Changing a minibinder against a DUF2867 domain, residue by residue

The binder covered a largely hydrophobic, mostly helical surface on a DUF2867 domain-containing protein from Burkholderiaceae, with arginines among the nonpolar side chains. It had 64 residues, arranged as three helices and a short tail.

Target sequence: MDTMADRTASPAPFLEHYTFYERHEAAVGDAPPSRVIEAVAAFDMRDDPVIDALLRVREWPERLVQRMGGKPCEPFDLSAFTPLHRDDRELTFGLAGRFWRPDFGLVKVADAAAFIALTRADIARLVLRFRVPEGGPSGTRLVTETFVDCPSFGTKALMTPYWFAIRASSGWIRKRTLAGVARALATQP

Starting binder: PSIYELLSEVSSALPKLLSSDDEDDDERRAREILELSQRVIDEAGDDEEEIYLVAKFFRFIVFI

Predicted complex (target, then binder):
Amino acid sequence: MDTMADRTASPAPFLEHYTFYERHEAAVGDAPPSRVIEAVAAFDMRDDPVIDALLRVREWPERLVQRMGGKPCEPFDLSAFTPLHRDDRELTFGLAGRFWRPDFGLVKVADAAAFIALTRADIARLVLRFRVPEGGPSGTRLVTETFVDCPSFGTKALMTPYWFAIRASSGWIRKRTLAGVARALATQP
Amino acid sequence: PSIYELLSEVSSALPKLLSSDDEDDDERRAREILELSQRVIDEAGDDEEEIYLVAKFFRFIVFI
């Protein structure tokens, strides 16, 4: 089954439609939801040496393009994400660009209103959401979700091979991130 | 070794580095990931076609 199935009625935030979806979750003990969101916001992925190495490798396509004498590319970093929403149970970010390109093709987006309004046919939009759903039988859980909107057939065709090529590494990074957040919560009162 | 041989080496080695969880050797794995990637970058040198090939390769195997 290759269709998106979200039977928990978890609609995509800030996107009318989306093409790709990925979800991961982990138990985070009995921490209050607001503390979980604070831990996510404070989490430094570069403290994990393997994640840090992958982030450095991700920077290299832009640096390689610069070596060819092309236009200077702005480095990809966390400041490229646009904060979209935060409350006691949710932390949500947006990103827009041509992600399949070696230079990643990022488009600067000032705020949530600009993100919603960005409907260019050649630009994919990504929403990264961290949320703490209502408690379940196993205690508090942290869910991470990625939504990608491809507004045209052309953009979908370009993004599809890329999306599927990166499934394993993307999933692995998310699992390490969730485990890191869980460990940070366990060491704080 | 040619650029194509190095890319083949990375393609076979990188999944093992990413999937291994057998101990506290994360620092060695991180170092190996960077070293393999840097060898590919160095081999491409200033060859425009090889630089684009390497950039596409890295974009295709590493994402946020």

All structures and outcomes here were computed, and none was measured in an experiment. Each mutant was built on and compared with the template, meaning the best design up to that point.

The first mutant, with phenylalanine in place of Lys56, came out level with the template in prediction. Neither side chain at this third-helix position touched the target steadily, so the ring apparently had nothing to contribute. Lysine stayed.

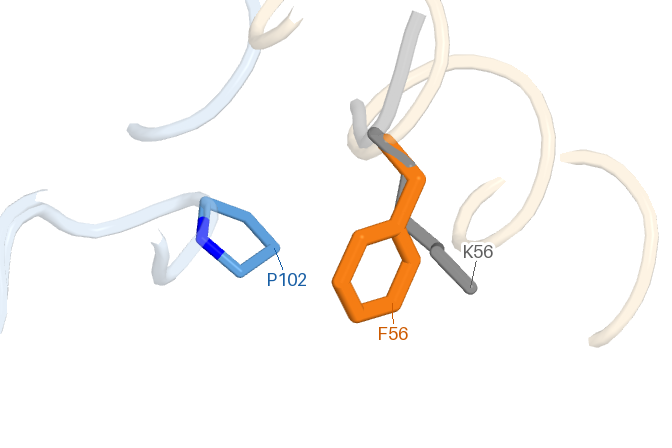
Phenylalanine in place of Lys56 near target Pro102, with the old side chain gray, the new one orange and target residues blue. These views use one predicted model apiece and draw its polar contacts as dashes; the text counts only contacts that most of the models share.

Serine in place of Arg59 was expected to improve binding. The arginine had lain against target Arg101, Pro102, Phe104 and Tyr162, hydrogen bonding to the tyrosine. Serine sat against target Pro61 and Pro102, with backbone hydrogen bonds to Arg58 and Tyr162. Removing a long, positive side chain from between target arginines may have relieved crowding or repulsion. This became the template.

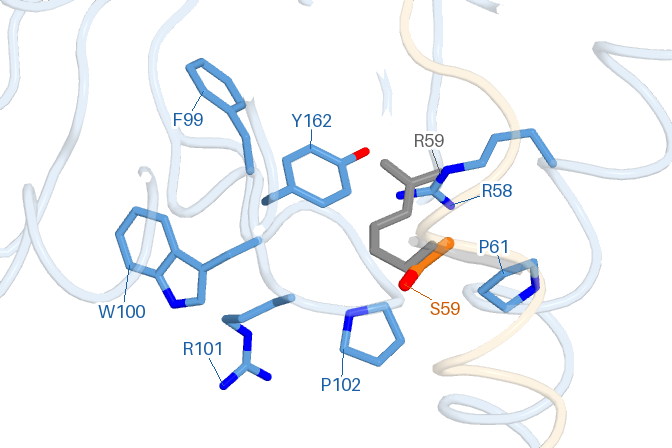
Serine in place of Arg59, with target Arg58, Pro61, Arg101, Pro102 and Tyr162.

With valine in place of Ile41, predicted engagement was greatly enhanced. Both residues, in the second helix, touched target Trp60 and Leu64. Valine is one carbon smaller and perhaps let the helices seat better, though the contacts changed too little to explain so large a gain. It was carried forward.

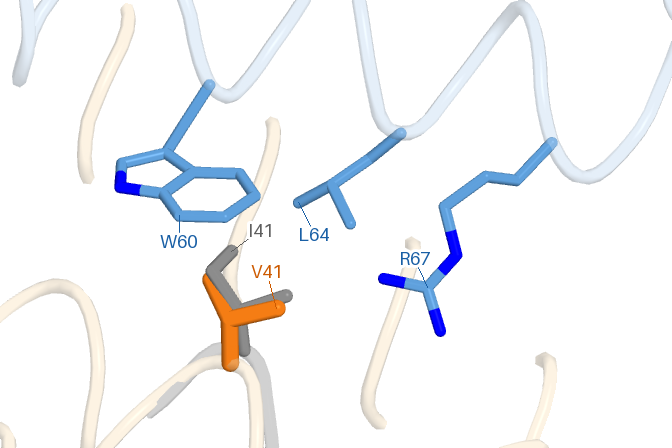
Valine in place of Ile41, with target Trp60, Leu64 and Arg67.

Against the template, phenylalanine in place of Gln38 plus tyrosine in place of Ile51 likely lost heavily on binding. Gln38 had rested on target Trp60, and Ile51 on Leu64 and Met68. The mutant could not be placed reliably on the target. Either ring might have been too bulky, and both were dropped.

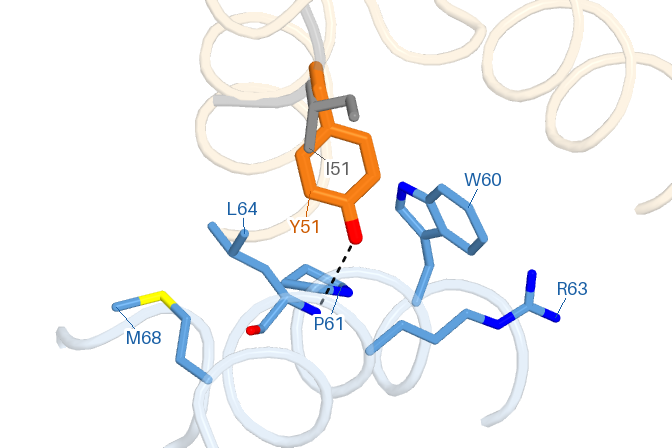
Tyrosine in place of Ile51, with target Trp60, Leu64 and Met68.

In terms of predicted binding, alanine in place of Ser37 was a large step backward. Alanine preserved this second-helix position's contact with target Val57 but lacked serine's hydrogen bond to Trp60. That suggested the small hydroxyl supplied a valuable polar partner amid hydrophobic packing. Serine stayed.

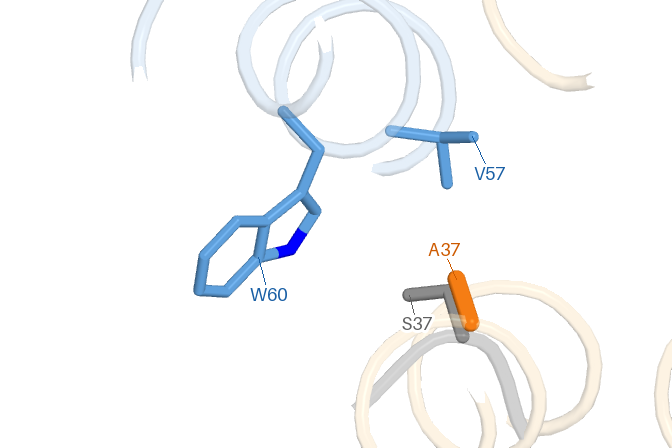
Alanine in place of Ser37, with target Val57 and Trp60.

Methionine in place of both Leu18 and Ile51 came out ahead in the modelling. Position 18, in the first helix, still touched target Ala168, Ser169 and Trp172, and position 51 still touched Leu64 and Met68. The binder's Ile64 gained a backbone hydrogen bond to target Arg174. Flexible, unbranched side chains may have fitted the same surfaces more comfortably, but neither change could be credited alone. Both entered the template.

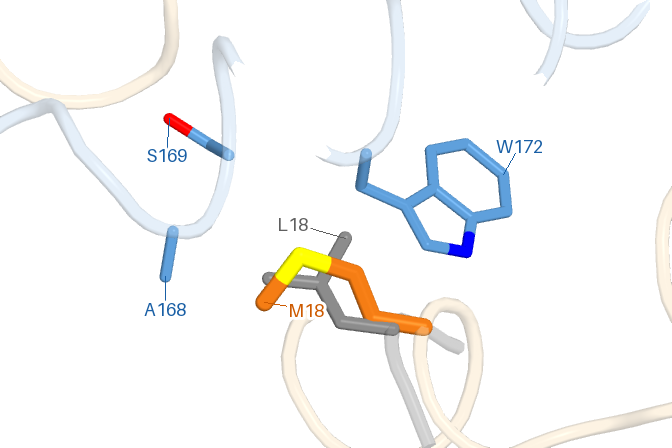
Methionine in place of Leu18, with target Ala168, Ser169 and Trp172.

Tyrosine in place of Ile61, together with phenylalanine in place of Val62, was expected to leave binding about as it was. Position 61 kept its hydrogen bond to target Ser169, which came from the backbone. In the tail, Phe62 stayed against target Arg58 and exchanged Ile173 for Leu54, but lost valine's backbone bond to Arg58. The rings seemed only to trade contacts, and neither was kept.

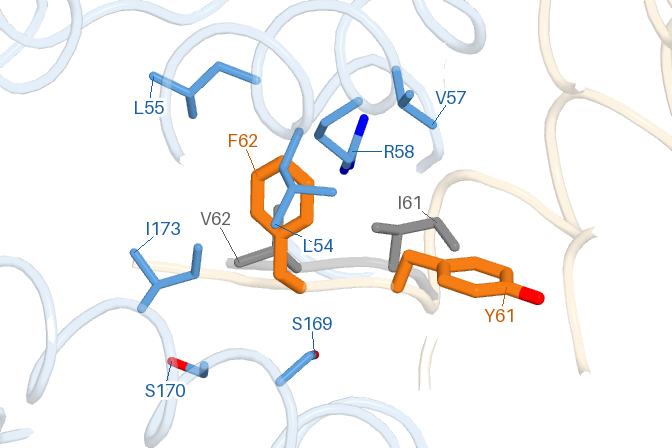
Tyrosine in place of Ile61 and phenylalanine in place of Val62, with target Leu54, Arg58, Ser169 and Ile173.

When the binder took on arginine in place of Glu23, tyrosine in place of Gln38, histidine in place of Phe58 and arginine in place of Phe60, predicted engagement was severely impaired. No dependable bound arrangement emerged. Glu23 had grazed target Arg176, and Gln38 had touched Trp60. Phe58 had covered target Val57, Trp60 and Pro61, while Phe60 met Tyr162 and Ala165. Losing hydrophobic rings and adding positive charge were both plausible causes, and the set was discarded.

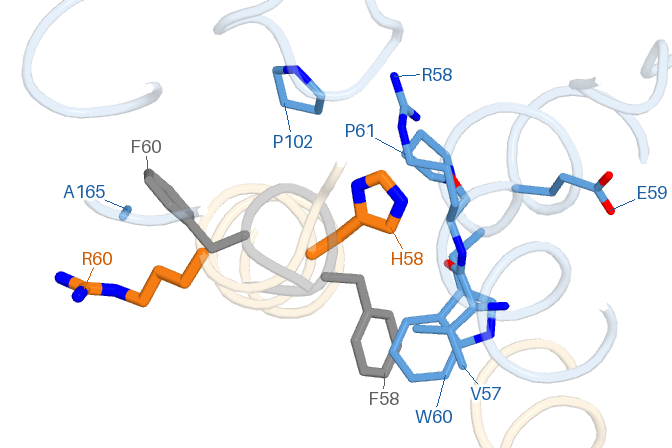
Histidine in place of Phe58 and arginine in place of Phe60, with target Val57, Trp60, Pro61 and Ala165.

Tyrosine in place of both Leu17 and Phe58 likely lost to the template by a wide margin. Leu17 had nestled against target Val50, Leu54 and Trp172, whereas tyrosine only brushed Val50, and the binder's Met18 lost its hold on target Ala168 and Ser169. Tyr58 kept phenylalanine's partners. This pointed toward a disturbed first helix, although burying a hydroxyl at 58 could also have hurt. Neither change was adopted.

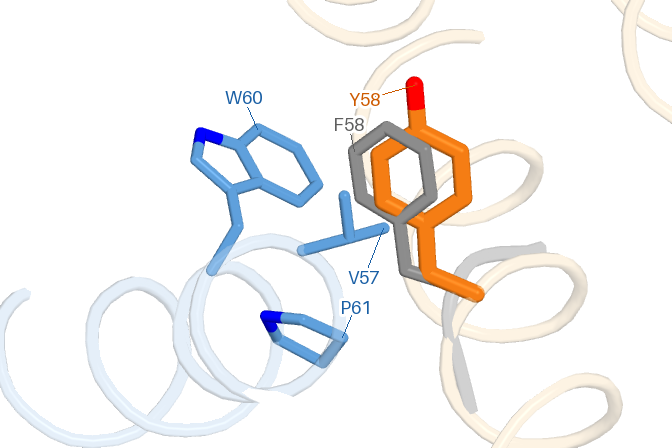
Tyrosine in place of Phe58, with target Val57, Trp60 and Pro61.

For modelled binding, tyrosine in place of Ala55 was a major setback. From the third helix, alanine had touched target Pro61 and Leu64, and tyrosine also reached Val65 and Pro102. However, the binder's distant Leu17 lost target Val50, Leu54 and Trp172. The ring probably acted as a wedge that shifted the whole binder, so extra local contact was no guarantee of a gain. Alanine stayed.

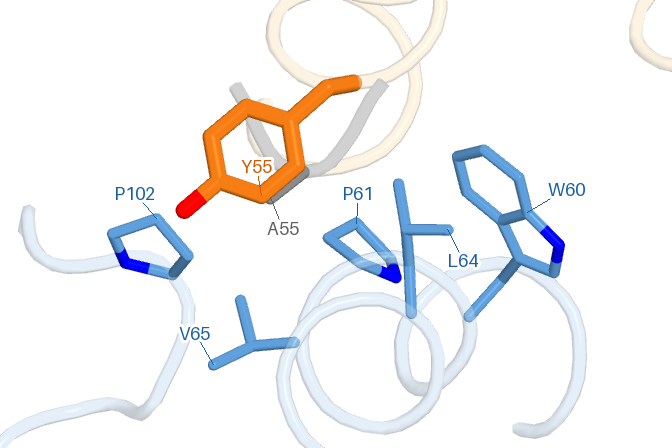
Tyrosine in place of Ala55, with target Pro61, Leu64, Val65 and Pro102.

Leucine in place of the terminal Ile64 came out roughly equivalent in prediction. It kept target Met45 and Phe76 but gave up Asp77, Phe81 and a backbone hydrogen bond to Arg174. The chain end seemed tolerant of a similar hydrophobic residue, and the template was unchanged.

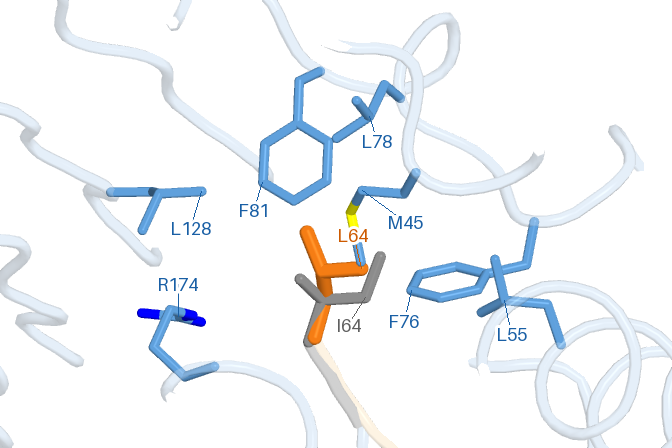
Leucine in place of Ile64, with target Met45, Phe76, Phe81 and Arg174.

The combination of arginine in place of Ser12, glutamate in place of Gln38, leucine in place of Tyr52 and glycine in place of Phe63 was expected to improve binding. Position 12 had no lasting contact either way, and Glu38 loosened its contact with target Trp60. Leu52 settled on target Met68, which tyrosine had only skimmed. Phe63 had occupied a pocket including target Phe99, Phe104, Leu126 and Tyr162. Glycine largely vacated it, and the binder's Ile64 moved onto Phe99 and Phe104, with a backbone hydrogen bond to Tyr162. Glycine's flexibility may have allowed this repacking, though no change was isolated. All four were carried forward.

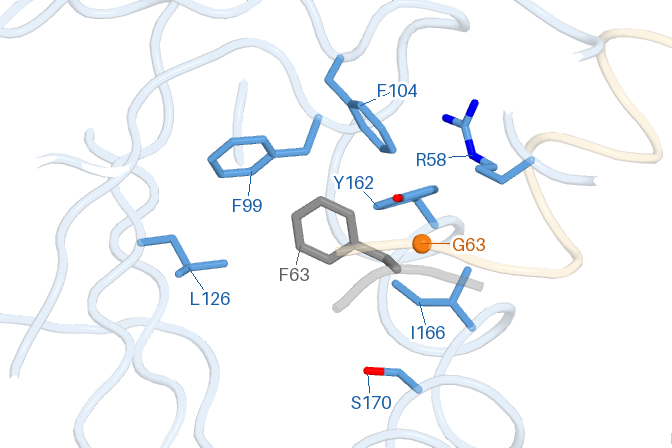
Glycine in place of Phe63, with target Phe99, Phe104, Leu126, Tyr162 and Ile166.

With phenylalanine in place of Lys56 on this newer template, predicted engagement was impaired. Again, neither residue made steady contact. The binder's Leu17 lost its hydrophobic partners, but the contacts did not reveal why a remote change, previously neutral, should do that. Lysine was retained.

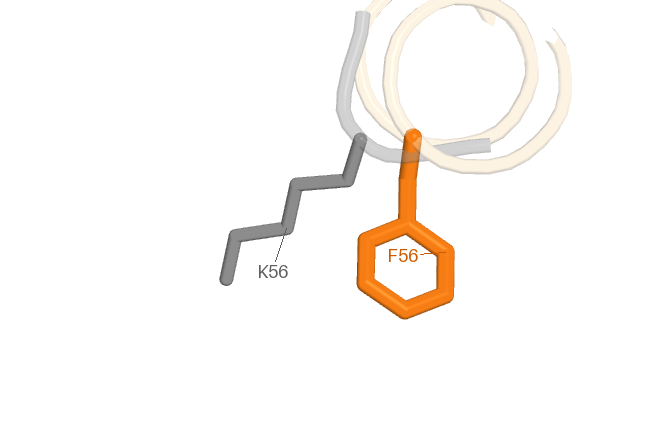
Phenylalanine in place of Lys56, with no target residue near enough to draw.

Against the template, histidine in place of Met18 plus asparagine in place of Met51 likely lost badly on binding. His18 touched and hydrogen bonded to target Trp172 but no longer reached Ala168 or Ser169. Asn51 kept target Leu64 while losing Arg67 and Met68. These shorter, more polar residues apparently covered too little surface, and both were dropped.

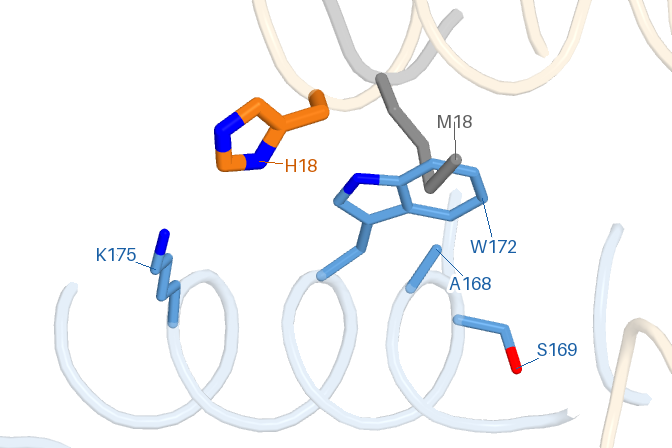
Histidine in place of Met18, with target Ala168, Ser169 and Trp172.

In terms of predicted binding, serine in place of Met18 was a long step backward. Serine still touched target Trp172 but lost the backbone hydrogen bond to it, along with Ala168 and Ser169. The binder's Ser37 also lost its bond to target Trp60. This single change suggested that a sizeable hydrophobic residue at 18 steadied the wider interface. Methionine stayed.

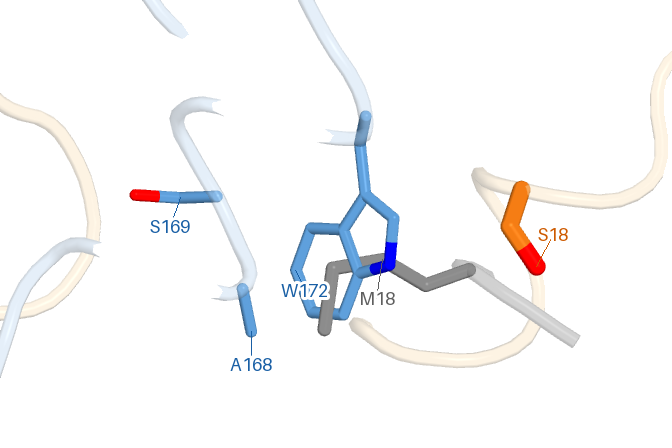
Serine in place of Met18, with target Ala168, Ser169 and Trp172.

Asparagine in place of Gly63 came out worse in the modelling. It made firmer contact than glycine with target Phe104 and Ile166 and hydrogen bonded to Tyr162, but the binder's Ile64 lost target Phe99 and Phe104. A polar side chain had seemingly displaced a better occupant of the hydrophobic pocket. Glycine remained.

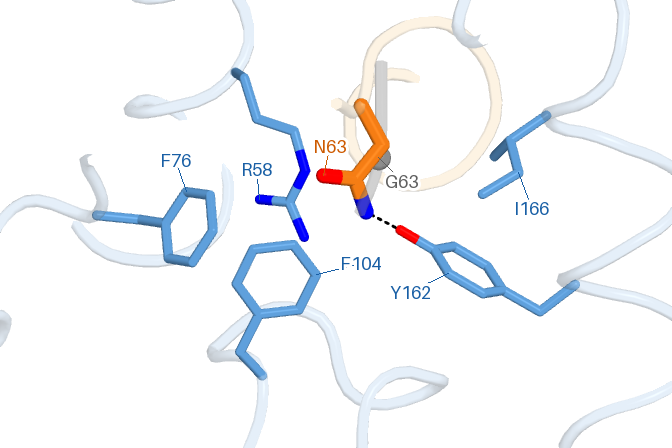
Asparagine in place of Gly63, with target Phe104, Tyr162 and Ile166.

Phenylalanine in place of Leu17 was expected to weaken binding greatly. It touched the same target residues, Val50, Leu54 and Trp172, yet the binder's Ala30 and Leu34 lost target Val50 and Val57, respectively. The larger ring may have propped the second helix away, and poor tolerance of rings here would also fit the earlier tyrosine mutant. Leucine stayed.

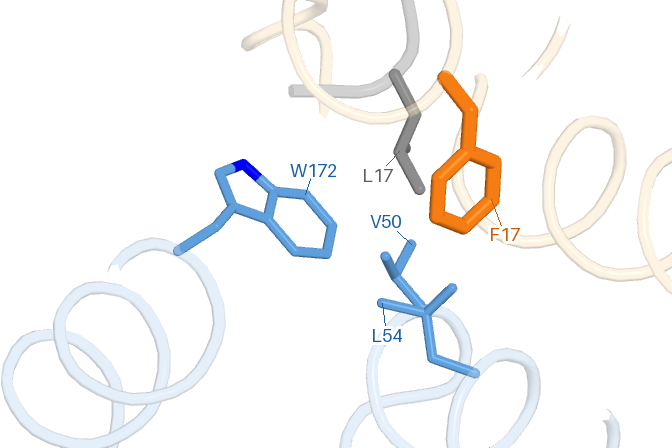
Phenylalanine in place of Leu17, with target Val50, Leu54 and Trp172.

The best design overall carried Arg12, Met18, Glu38, Val41, Met51, Leu52, Ser59 and Gly63. Its predicted binding was far better than the starting binder's, and its interface was modelled with confidence.

Final binder: PSIYELLSEVSRALPKLMSSDDEDDDERRAREILELSERVVDEAGDDEEEMLLVAKFFSFIVGI

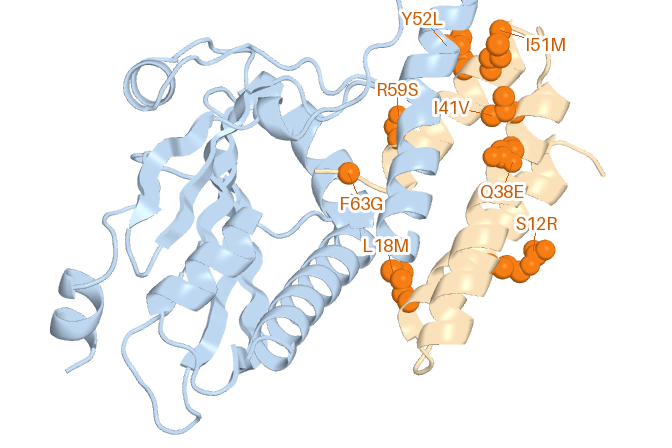
The final complex, with the target pale blue, the binder pale orange and the side chains that differ from the start as orange spheres.

Overall, the predictions favored hydrophobic side chains sized to fit. In the first helix, that meant leucine at 17 and methionine or leucine at 18, around target Trp172. Along the target helix running from Val57 to Met68, they favored hydrogen-bonding serine at 37, compact valine at 41 and small residues at 55 and 59. Met51, Leu52, Phe58 and Phe60 supplied further packing, though none was tested alone, and the binder's Glu23 and Asp26 formed salt bridges with target Arg176. In the tail, the favored arrangement was glycine at 63 with a hydrophobic residue at 64 reaching target Phe99 and Phe104. The predictions argued against rings at 17 and 55, a small polar residue at 18, removing the hydroxyl at 37 and asparagine at 63.